# Side-chain changes in a minibinder against a PqqD family protein

An exposed glutamate stood out in the binding site of this target, a PqqD family protein, because both the first and third helices of the starting 67-residue minibinder reached it. None of the binders described here was made or tested, and their structures and binding effects are all computed predictions.

Target sequence: MSIQFPILNISLSNLSSQVLEETHIGDLWDYPGDNSIFEEYYNNQKYVDQSGHIFKIIGKRKSNFINSIIHFNKKELIFEDCGETISFSVLKDFLINRYNSLDDNLAKSVLIRLTKQSKNIKDLIG

Starting binder sequence: GAYEEIERLKNELRSLLKGGIVAENAPQLIARGRQVVAENRSDPALRQAAFQLKRAVKAYVVFLEMQ

The predicted pose of the binder on its target:
């Protein structure tokens, strides 16, 4: 399984502006240490990669020796390949709807415009 | 180092956007942000931070276009 990072959360429909950065994952160790935040915003959630392939976080596990050293003994995310893809138009509509739920009007307007300007899945993810 | 500069630029651009501020030095900030992204996007230790800076730059550019 070869995940093309960064990947974007497609499970969370309601967002506050404070969690927008948390919708992206840049590698297997890119998640907060607080377990309640991990369980609420990461575990069992679906993500789309740069090619439109869908994966689900199903847990965390110890990394091998070298990666444990590089990542300071932080556990790596375990992904399940969902065997599905998302189209550009479906992902675009999802993001517009997600951003319309924001209560920060300036951020909402900027993100919706950026999404409408996007031409492919890589642009949508950002 | 490079990480600290990436984070500083990202936070500055995000603060300007949050305040709805058209910075007098906006062209210079955008150019510097793009340069720092280009310099660091291939480094495994810095590429996620560079990605978040790239997003902050793109968002601020869109904000300016809306003015």
């Amino acid at each position: 399984m070869s995940i093309q990072f960064p990947i974007l959360n497609i499970s969370l429909s309601n967002l506050s502006s404070q969690v927008l950065e948390e919708t992206h994952i840049g590698d297997l160790w890119d998640y907060p240490g607080d377990n309640s935040i991990f369980e609420e915003y990461y575990n069992n959630q679906k993500y789309v990669d740069q090619s439109g392939h869908i994966f689900k976080i199903i847990g965390k596990r110890k990394s091998n020796f070298i990666n444990s050293i590089i990542h300071f003994n932080k556990k790596e995310l375990i992904f399940e390949d969902c065997g599905e893809t998302i189209s550009f138009s479906v992902l675009k509509d999802f993001l517009i709807n997600r951003y319309n739920s924001l209560d920060d009007n300036l951020a909402k307007s900027v993100l919706i415009r950026l999404t409408k300007q996007s031409k492919n899945i890589k642009d949508l993810i950002g | 180092g490079a990480y600290e500069e990436i984070e500083r630029l990202k936070n500055e651009l995000r603060s300007l956007l949050k305040g709805g501020i058209v910075a007098e030095n906006a062209p210079q900030l955008i150019a510097r942000g793009r340069q720092v992204v280009a310099e660091n996007r291939s480094d495994p230790a810095l590429r996620q931070a560079a990605f978040q800076l790239k997003r902050a730059v793109k968002a601020y550019v869109v904000f300016l276009e809306m003015q």

That glutamate, Glu21, formed salt bridges with Lys10 and Arg14 on binder helix 1. Binder helix 3 ran from a largely polar region around target His24 and Asp30 to a hydrophobic patch formed by target Leu106, Val110 and Leu114. Each design was built on the running best, initially the starting binder, and compared with it.

## L17H and Q52H

With L17H and Q52H swapped in, the design ended up a far weaker binder in the prediction. Binder Leu17, on helix 1, had rested against target Leu106 and Val110, while Gln52, on helix 3, had touched target Glu21. The variant could not be placed reliably, so its contacts were unknown. A polar histidine may have suited the hydrophobic patch poorly, but this design could not separate the two changes.

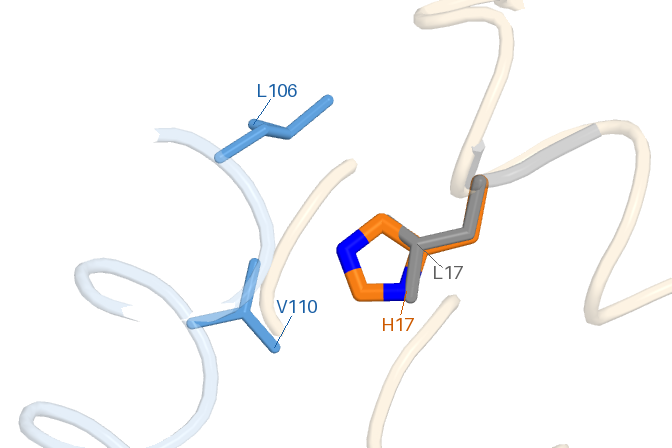
L17H laid onto the earlier pose, with the old side chain gray, the new one orange, and target Leu106 and Val110 blue. Dashes in these pictures mark polar contacts in a single prediction; a bond that most other predictions lack is treated as absent in the text.

## R14P

After R14P, the binder was expected to bind much more loosely. Binder Arg14 had paired with target Glu21, and no dependable arrangement of the complex emerged with proline in its place. Proline carries no charge and lacks the backbone hydrogen that a helix uses for bonding, so it probably both removed the salt bridge and distorted helix 1.

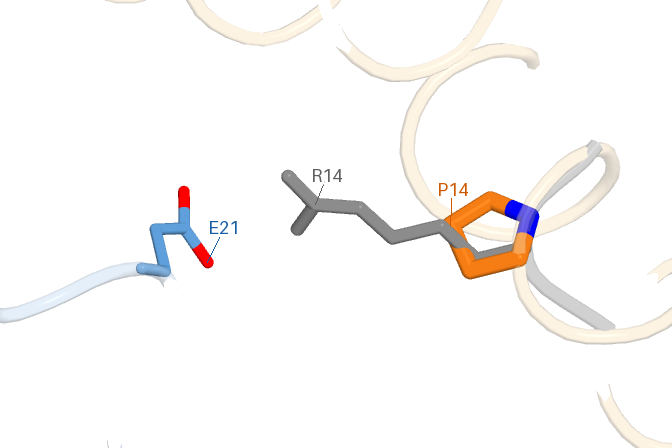
R14P laid onto the earlier pose, beside target Glu21.

## S42D and Q52H

There was reason to expect that S42D and Q52H made binding much stronger. Binder position 42, in a loop, had no lasting target contact as serine or aspartate. Binder His52 kept the glutamine's contact with target Glu21, added packing against target His24 and formed a hydrogen bond to target Asp30. Elsewhere, binder Phe51 gained target Gly26, and binder Lys58 left target Leu114.

A histidine ring can pack with its face and hydrogen bond from its edge, which plausibly suited this polar region. The contacts pointed to His52, although neither change was tried alone. Both were carried forward in the new running best.

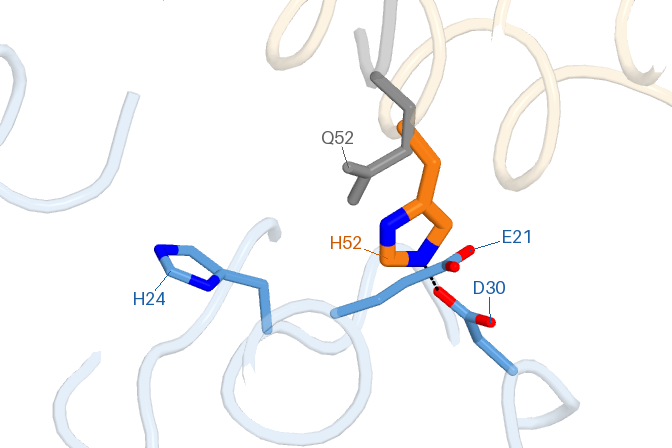
Q52H among target Glu21, His24 and Asp30.

## L17H

When it came to L17H alone, predicted binding got far worse. Binder Leu17 had lain against target Leu106 in the running best, and the histidine variant had no trustworthy placement. This isolated the change as harmful, probably because a polar ring was a poor substitute for leucine against a hydrocarbon surface.

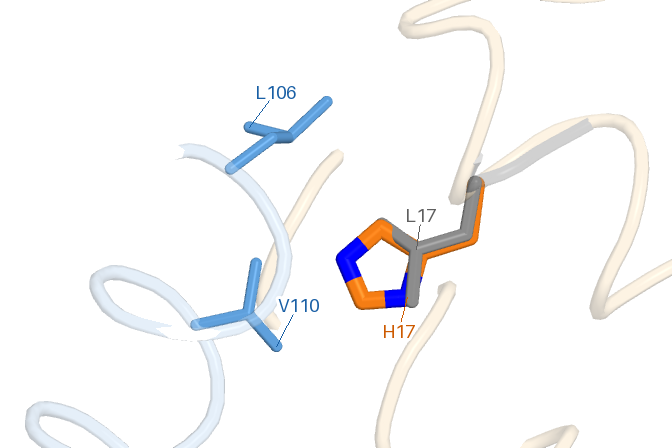
L17H laid onto the earlier pose, near target Leu106 and Val110.

## R55E and F63M

The variant with R55E and F63M was predicted to bind the target far worse. On helix 3, binder Arg55 had leaned on target His24 and donated a hydrogen bond to the backbone of target Ile125, while binder Phe63 had covered target Leu106. The new complex was too uncertain to read. Glutamate cannot donate that bond and methionine lacks a flat ring, so either change could have contributed.

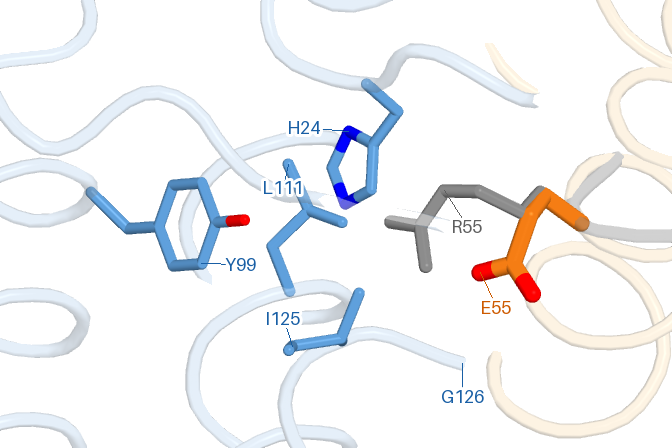
R55E laid onto the earlier pose, with target His24, Ile125 and Gly126 among the residues drawn.

## K10N and R14H

Swapping in K10N and R14H left a binder expected to be far weaker. Binder Lys10 and Arg14 had each formed a salt bridge with target Glu21, whereas neither replacement held a steady contact. Binder Leu17 also came away from target Leu106. The shorter, largely neutral side chains apparently lacked the reach and charge to hold helix 1 against the target, though their separate effects were unknown.

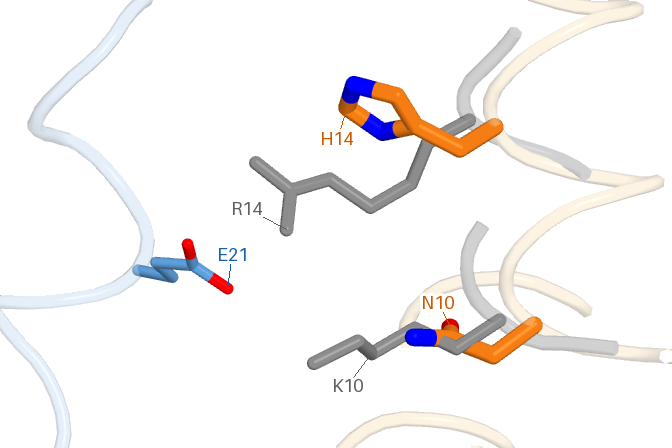
K10N and R14H beside target Glu21.

## R47K and H52R

After R47K and H52R, the binder was predicted to bind more loosely. On helix 3, binder Arg47 had made a salt bridge with target Asp27, which Lys47 only touched. Binder Arg52 stayed against target Glu21 and formed a salt bridge with target Asp30, but lost the histidine's packing on target His24. Binder Phe51 also lost target Gly26. The fit of the ring may have mattered more than an added charge pair, but the change at position 47 could also explain the decline.

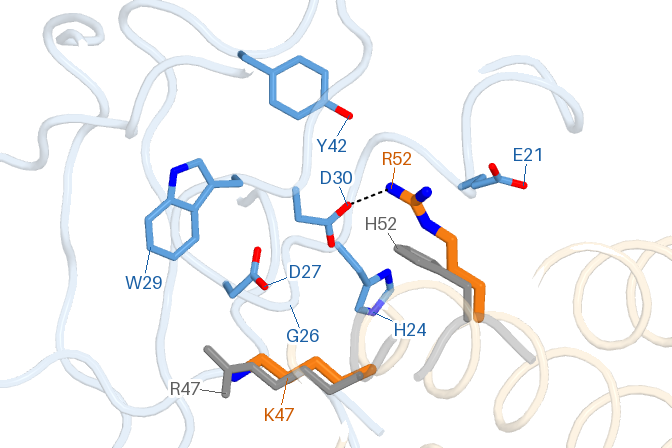
H52R and R47K with target residues including Glu21, His24, Asp27 and Asp30.

## F63H and M66R

There was reason to expect that F63H and M66R made binding much weaker. Near the end of helix 3, binder Phe63 had met target Leu106, and binder Met66 had lain across target Ser109, Val110 and Arg113. No reliable binding geometry was found for the variant. Both changes put polar groups where hydrophobic ones had packed, and the new arginine may also have been repelled by target Arg113.

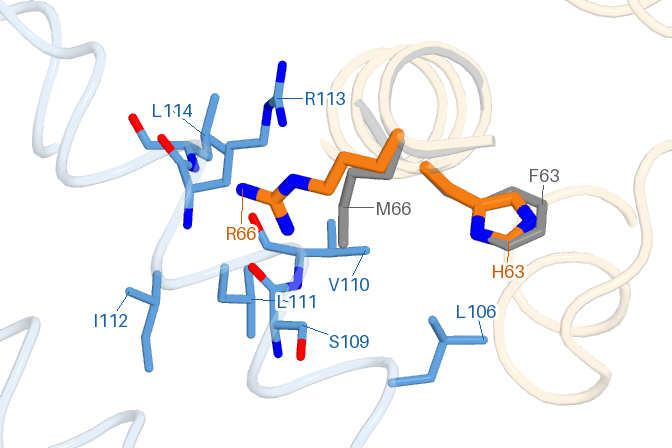
M66R and F63H laid onto the earlier pose, with target residues including Leu106, Val110 and Arg113.

## P44T

As for P44T, modelled binding got far worse. Binder Pro44 sat in a loop against target Ile70, and threonine kept that contact, although binder Gln48 lost its packing on target Asp27. These small differences did not explain so large a decline. Proline's rigidity may have helped set the loop leading into helix 3.

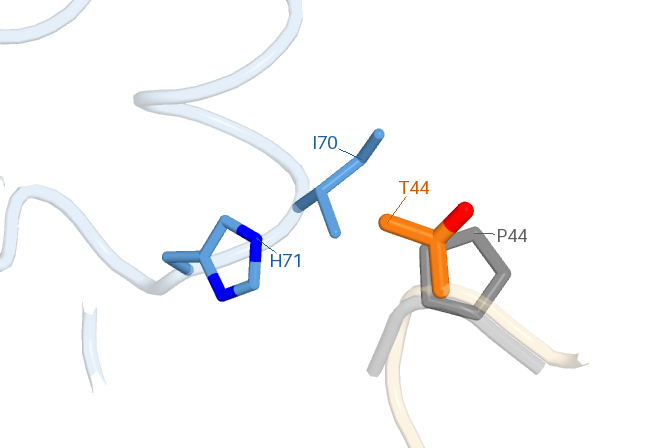
P44T beside target Ile70 and His71.

## F63L

The F63L variant was computed to bind the target far worse. Binder Leu63 kept the contact with target Leu106 and added target Val110, and binder Lys58 reached target Leu114. However, binder Leu17 lost target Leu106, and binder Gln48 lost target Asp27. Hydrophobic character alone seemed insufficient here, and the larger aromatic ring may have supported the way both helices sat on the target.

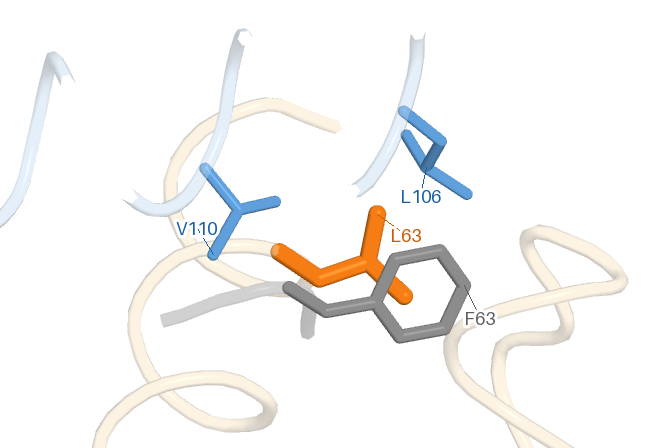
F63L against target Leu106 and Val110.

## A59E

With A59E swapped in, the design ended up a stronger binder in the prediction. Binder Ala59, on helix 3, had only grazed target Val110, whereas Glu59 packed against target Leu111. No salt bridge appeared, so the gain may have come from glutamate's methylene groups covering the leucine while its charged tip stayed in water. A59E joined S42D and Q52H in the running best.

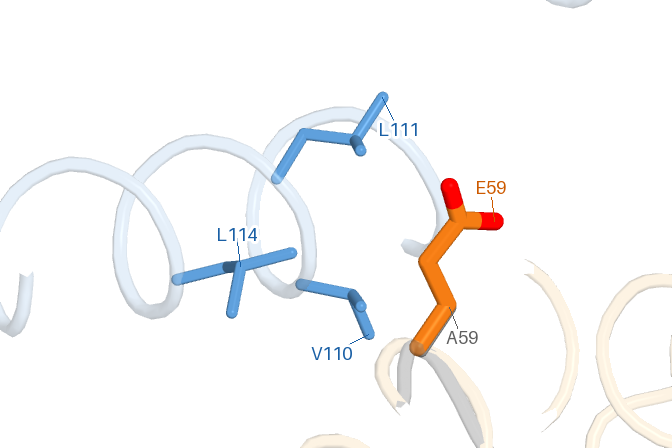
A59E near target Val110, Leu111 and Leu114.

## R55A

After R55A, the binder was expected to hold the target much more loosely. In the running best, binder Arg55 had rested on target His24 and hydrogen bonded to the backbone of Ile125 and Gly126 at the end of the target chain. Alanine made no lasting contact, the binder shifted, and its Val62 lost target Leu114. This suggested that the arginine fixed the position of helix 3 by reaching backbone oxygens that a methyl group could not engage.

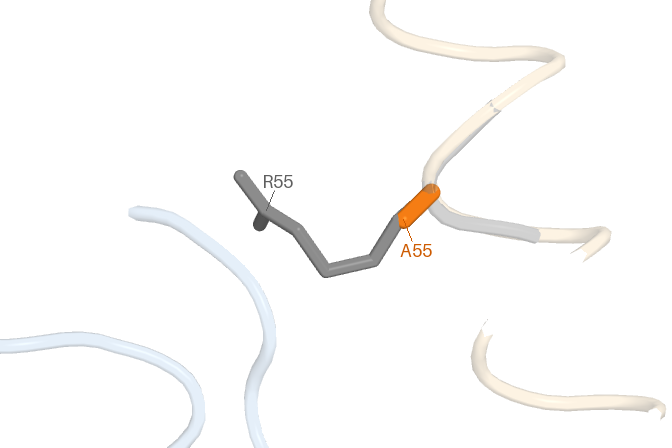
R55A with the old binder laid onto the new pose and no target residue close enough to draw.

## L17S and P44W

There was reason to expect that L17S and P44W made binding much weaker. Binder Leu17 had touched target Leu106 and Val110, and binder Pro44 had touched target Ile70, but neither replacement found a steady partner. The binder moved, and its Arg14 and Phe63 lost their packing on target Glu21 and Leu106, respectively. Serine was probably too small and polar for the patch, and bulky tryptophan may have upset the loop, but the effects could not be separated.

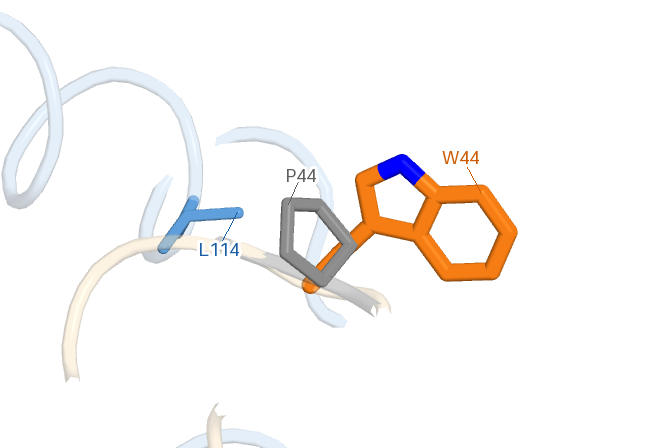
P44W with the old binder laid onto the new pose and target Leu114 drawn.

## R55F

When it came to R55F, predicted binding got far worse. Binder Phe55 settled against target Leu111 and Leu114, giving up the arginine's packing on target His24 and its hydrogen bonds to target Ile125 and Gly126. Taken with the alanine result, this implied that the position needed a long hydrogen bond donor, which hydrophobic bulk could not replace.

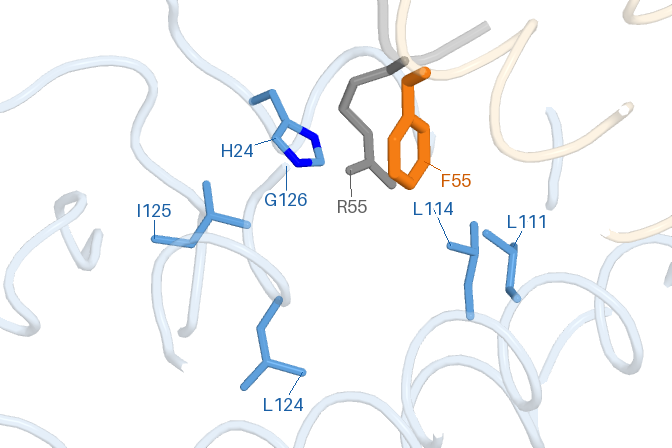
R55F with target residues including His24, Leu111, Leu114, Ile125 and Gly126.

## E59Y

The E59Y variant was expected to bind the target far worse. Binder Tyr59 kept the contact with target Leu111 and added target Leu114, which binder Lys58 also reached, while binder Phe51 lost target Gly126. The contacts did not clearly account for the size of the drop. Since glutamate had outdone both alanine and tyrosine, the space may have suited a flexible, medium-length side chain better than a tiny one or a rigid ring.

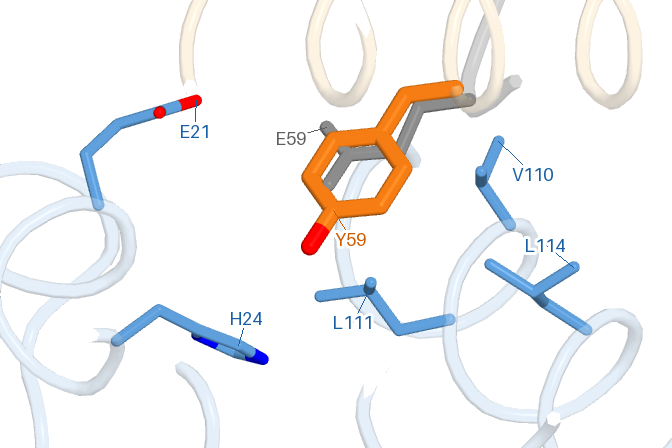
E59Y with target residues including Val110, Leu111 and Leu114.

## F51V and V62R

Swapping in F51V and V62R gave a binder predicted to be far weaker. On helix 3, binder Phe51 had spanned target Pro6, His24, Gly26 and Gly126, and binder Val62 had nestled among target Val110, Arg113 and Leu114. The variant's position on the target remained unresolved. Valine probably could not fill the ring's space, and arginine would have brought bulk and like charge beside target Arg113, but neither change was isolated.

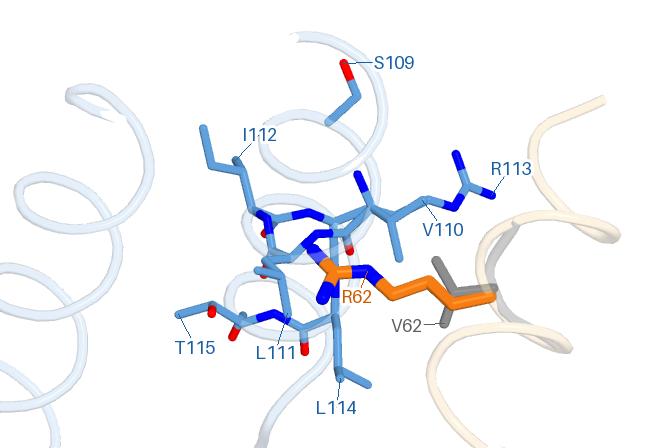
V62R laid onto the earlier pose, with target residues including Val110, Arg113 and Leu114.

## L17Q and R47K

After L17Q and R47K, the binder was predicted to bind much more loosely. Binder Gln17 gave up the leucine's hold on target Leu106 and Val110 and only brushed target Glu21. Binder Lys47 lost the arginine's faint contact with target Gly26 and Asp27. Binder Arg14 also stopped packing on target Glu21, and binder Arg55 lost its hydrogen bond to target Ile125. The result fitted a need for a hydrophobic side chain at position 17, though R47K may have shared in the loss.

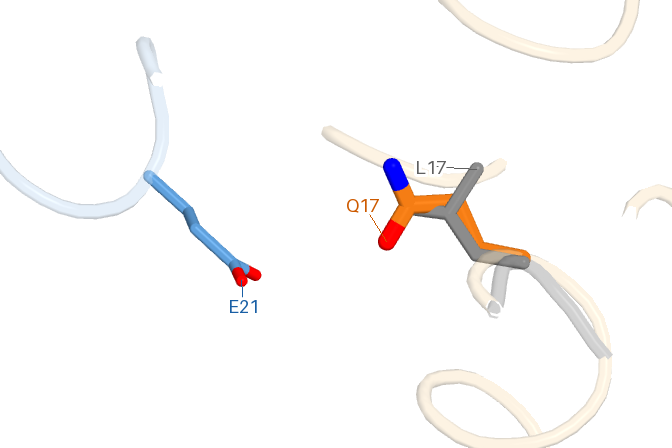
L17Q near target Glu21, with the old binder laid onto the new pose.

## The final design: S42D, Q52H and A59E

The best design overall carried S42D, Q52H and A59E. It was predicted to bind far better than the starting binder, and its interface was modelled with confidence.

Final binder sequence: GAYEEIERLKNELRSLLKGGIVAENAPQLIARGRQVVAENRDDPALRQAAFHLKRAVKEYVVFLEMQ

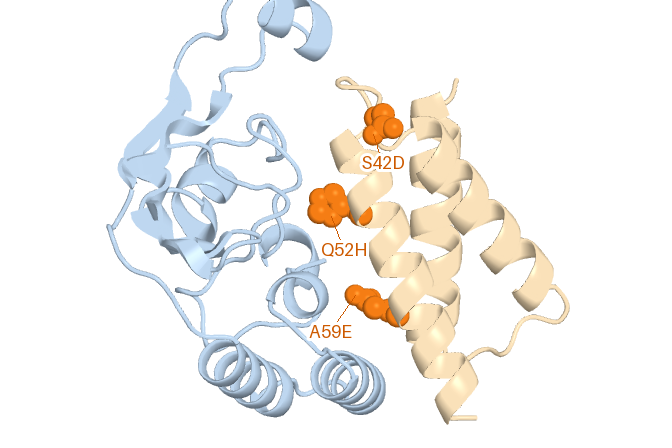
The whole final complex, with the target pale blue, the binder pale orange and the side chains changed by S42D, Q52H and A59E as orange spheres.

## What this target wanted from a binder

In the polar region, the predictions favored side chains with the right reach and bonding groups. Binder Arg55 donated hydrogen bonds to the end of the target backbone, and the long, positive Lys10 and Arg14 paired with target Glu21. Binder His52, which arrived together with Asp42, linked target Glu21, His24 and Asp30, next to the broad ring of binder Phe51.

On the hydrophobic patch, they favored binder Leu17 and an aromatic Phe63 against target Leu106, with a flexible Glu59 over target Leu111. Binder Pro44 was preferred in the loop beside target Ile70. Nonpolar Val62 and Met66 covered target Val110 and Arg113, although these binder residues, like Phe51 and Lys10, were only changed in pairs.

The predictions argued against polar replacements at binder position 17, proline within helix 1, loss of the positive charges facing target Glu21 and loss of the arginine at binder position 55. They also gave no support to adding hydrophobic contact for its own sake: binder Leu63, Phe55 and Tyr59 each touched new nonpolar target residues, and each was predicted to bind far worse.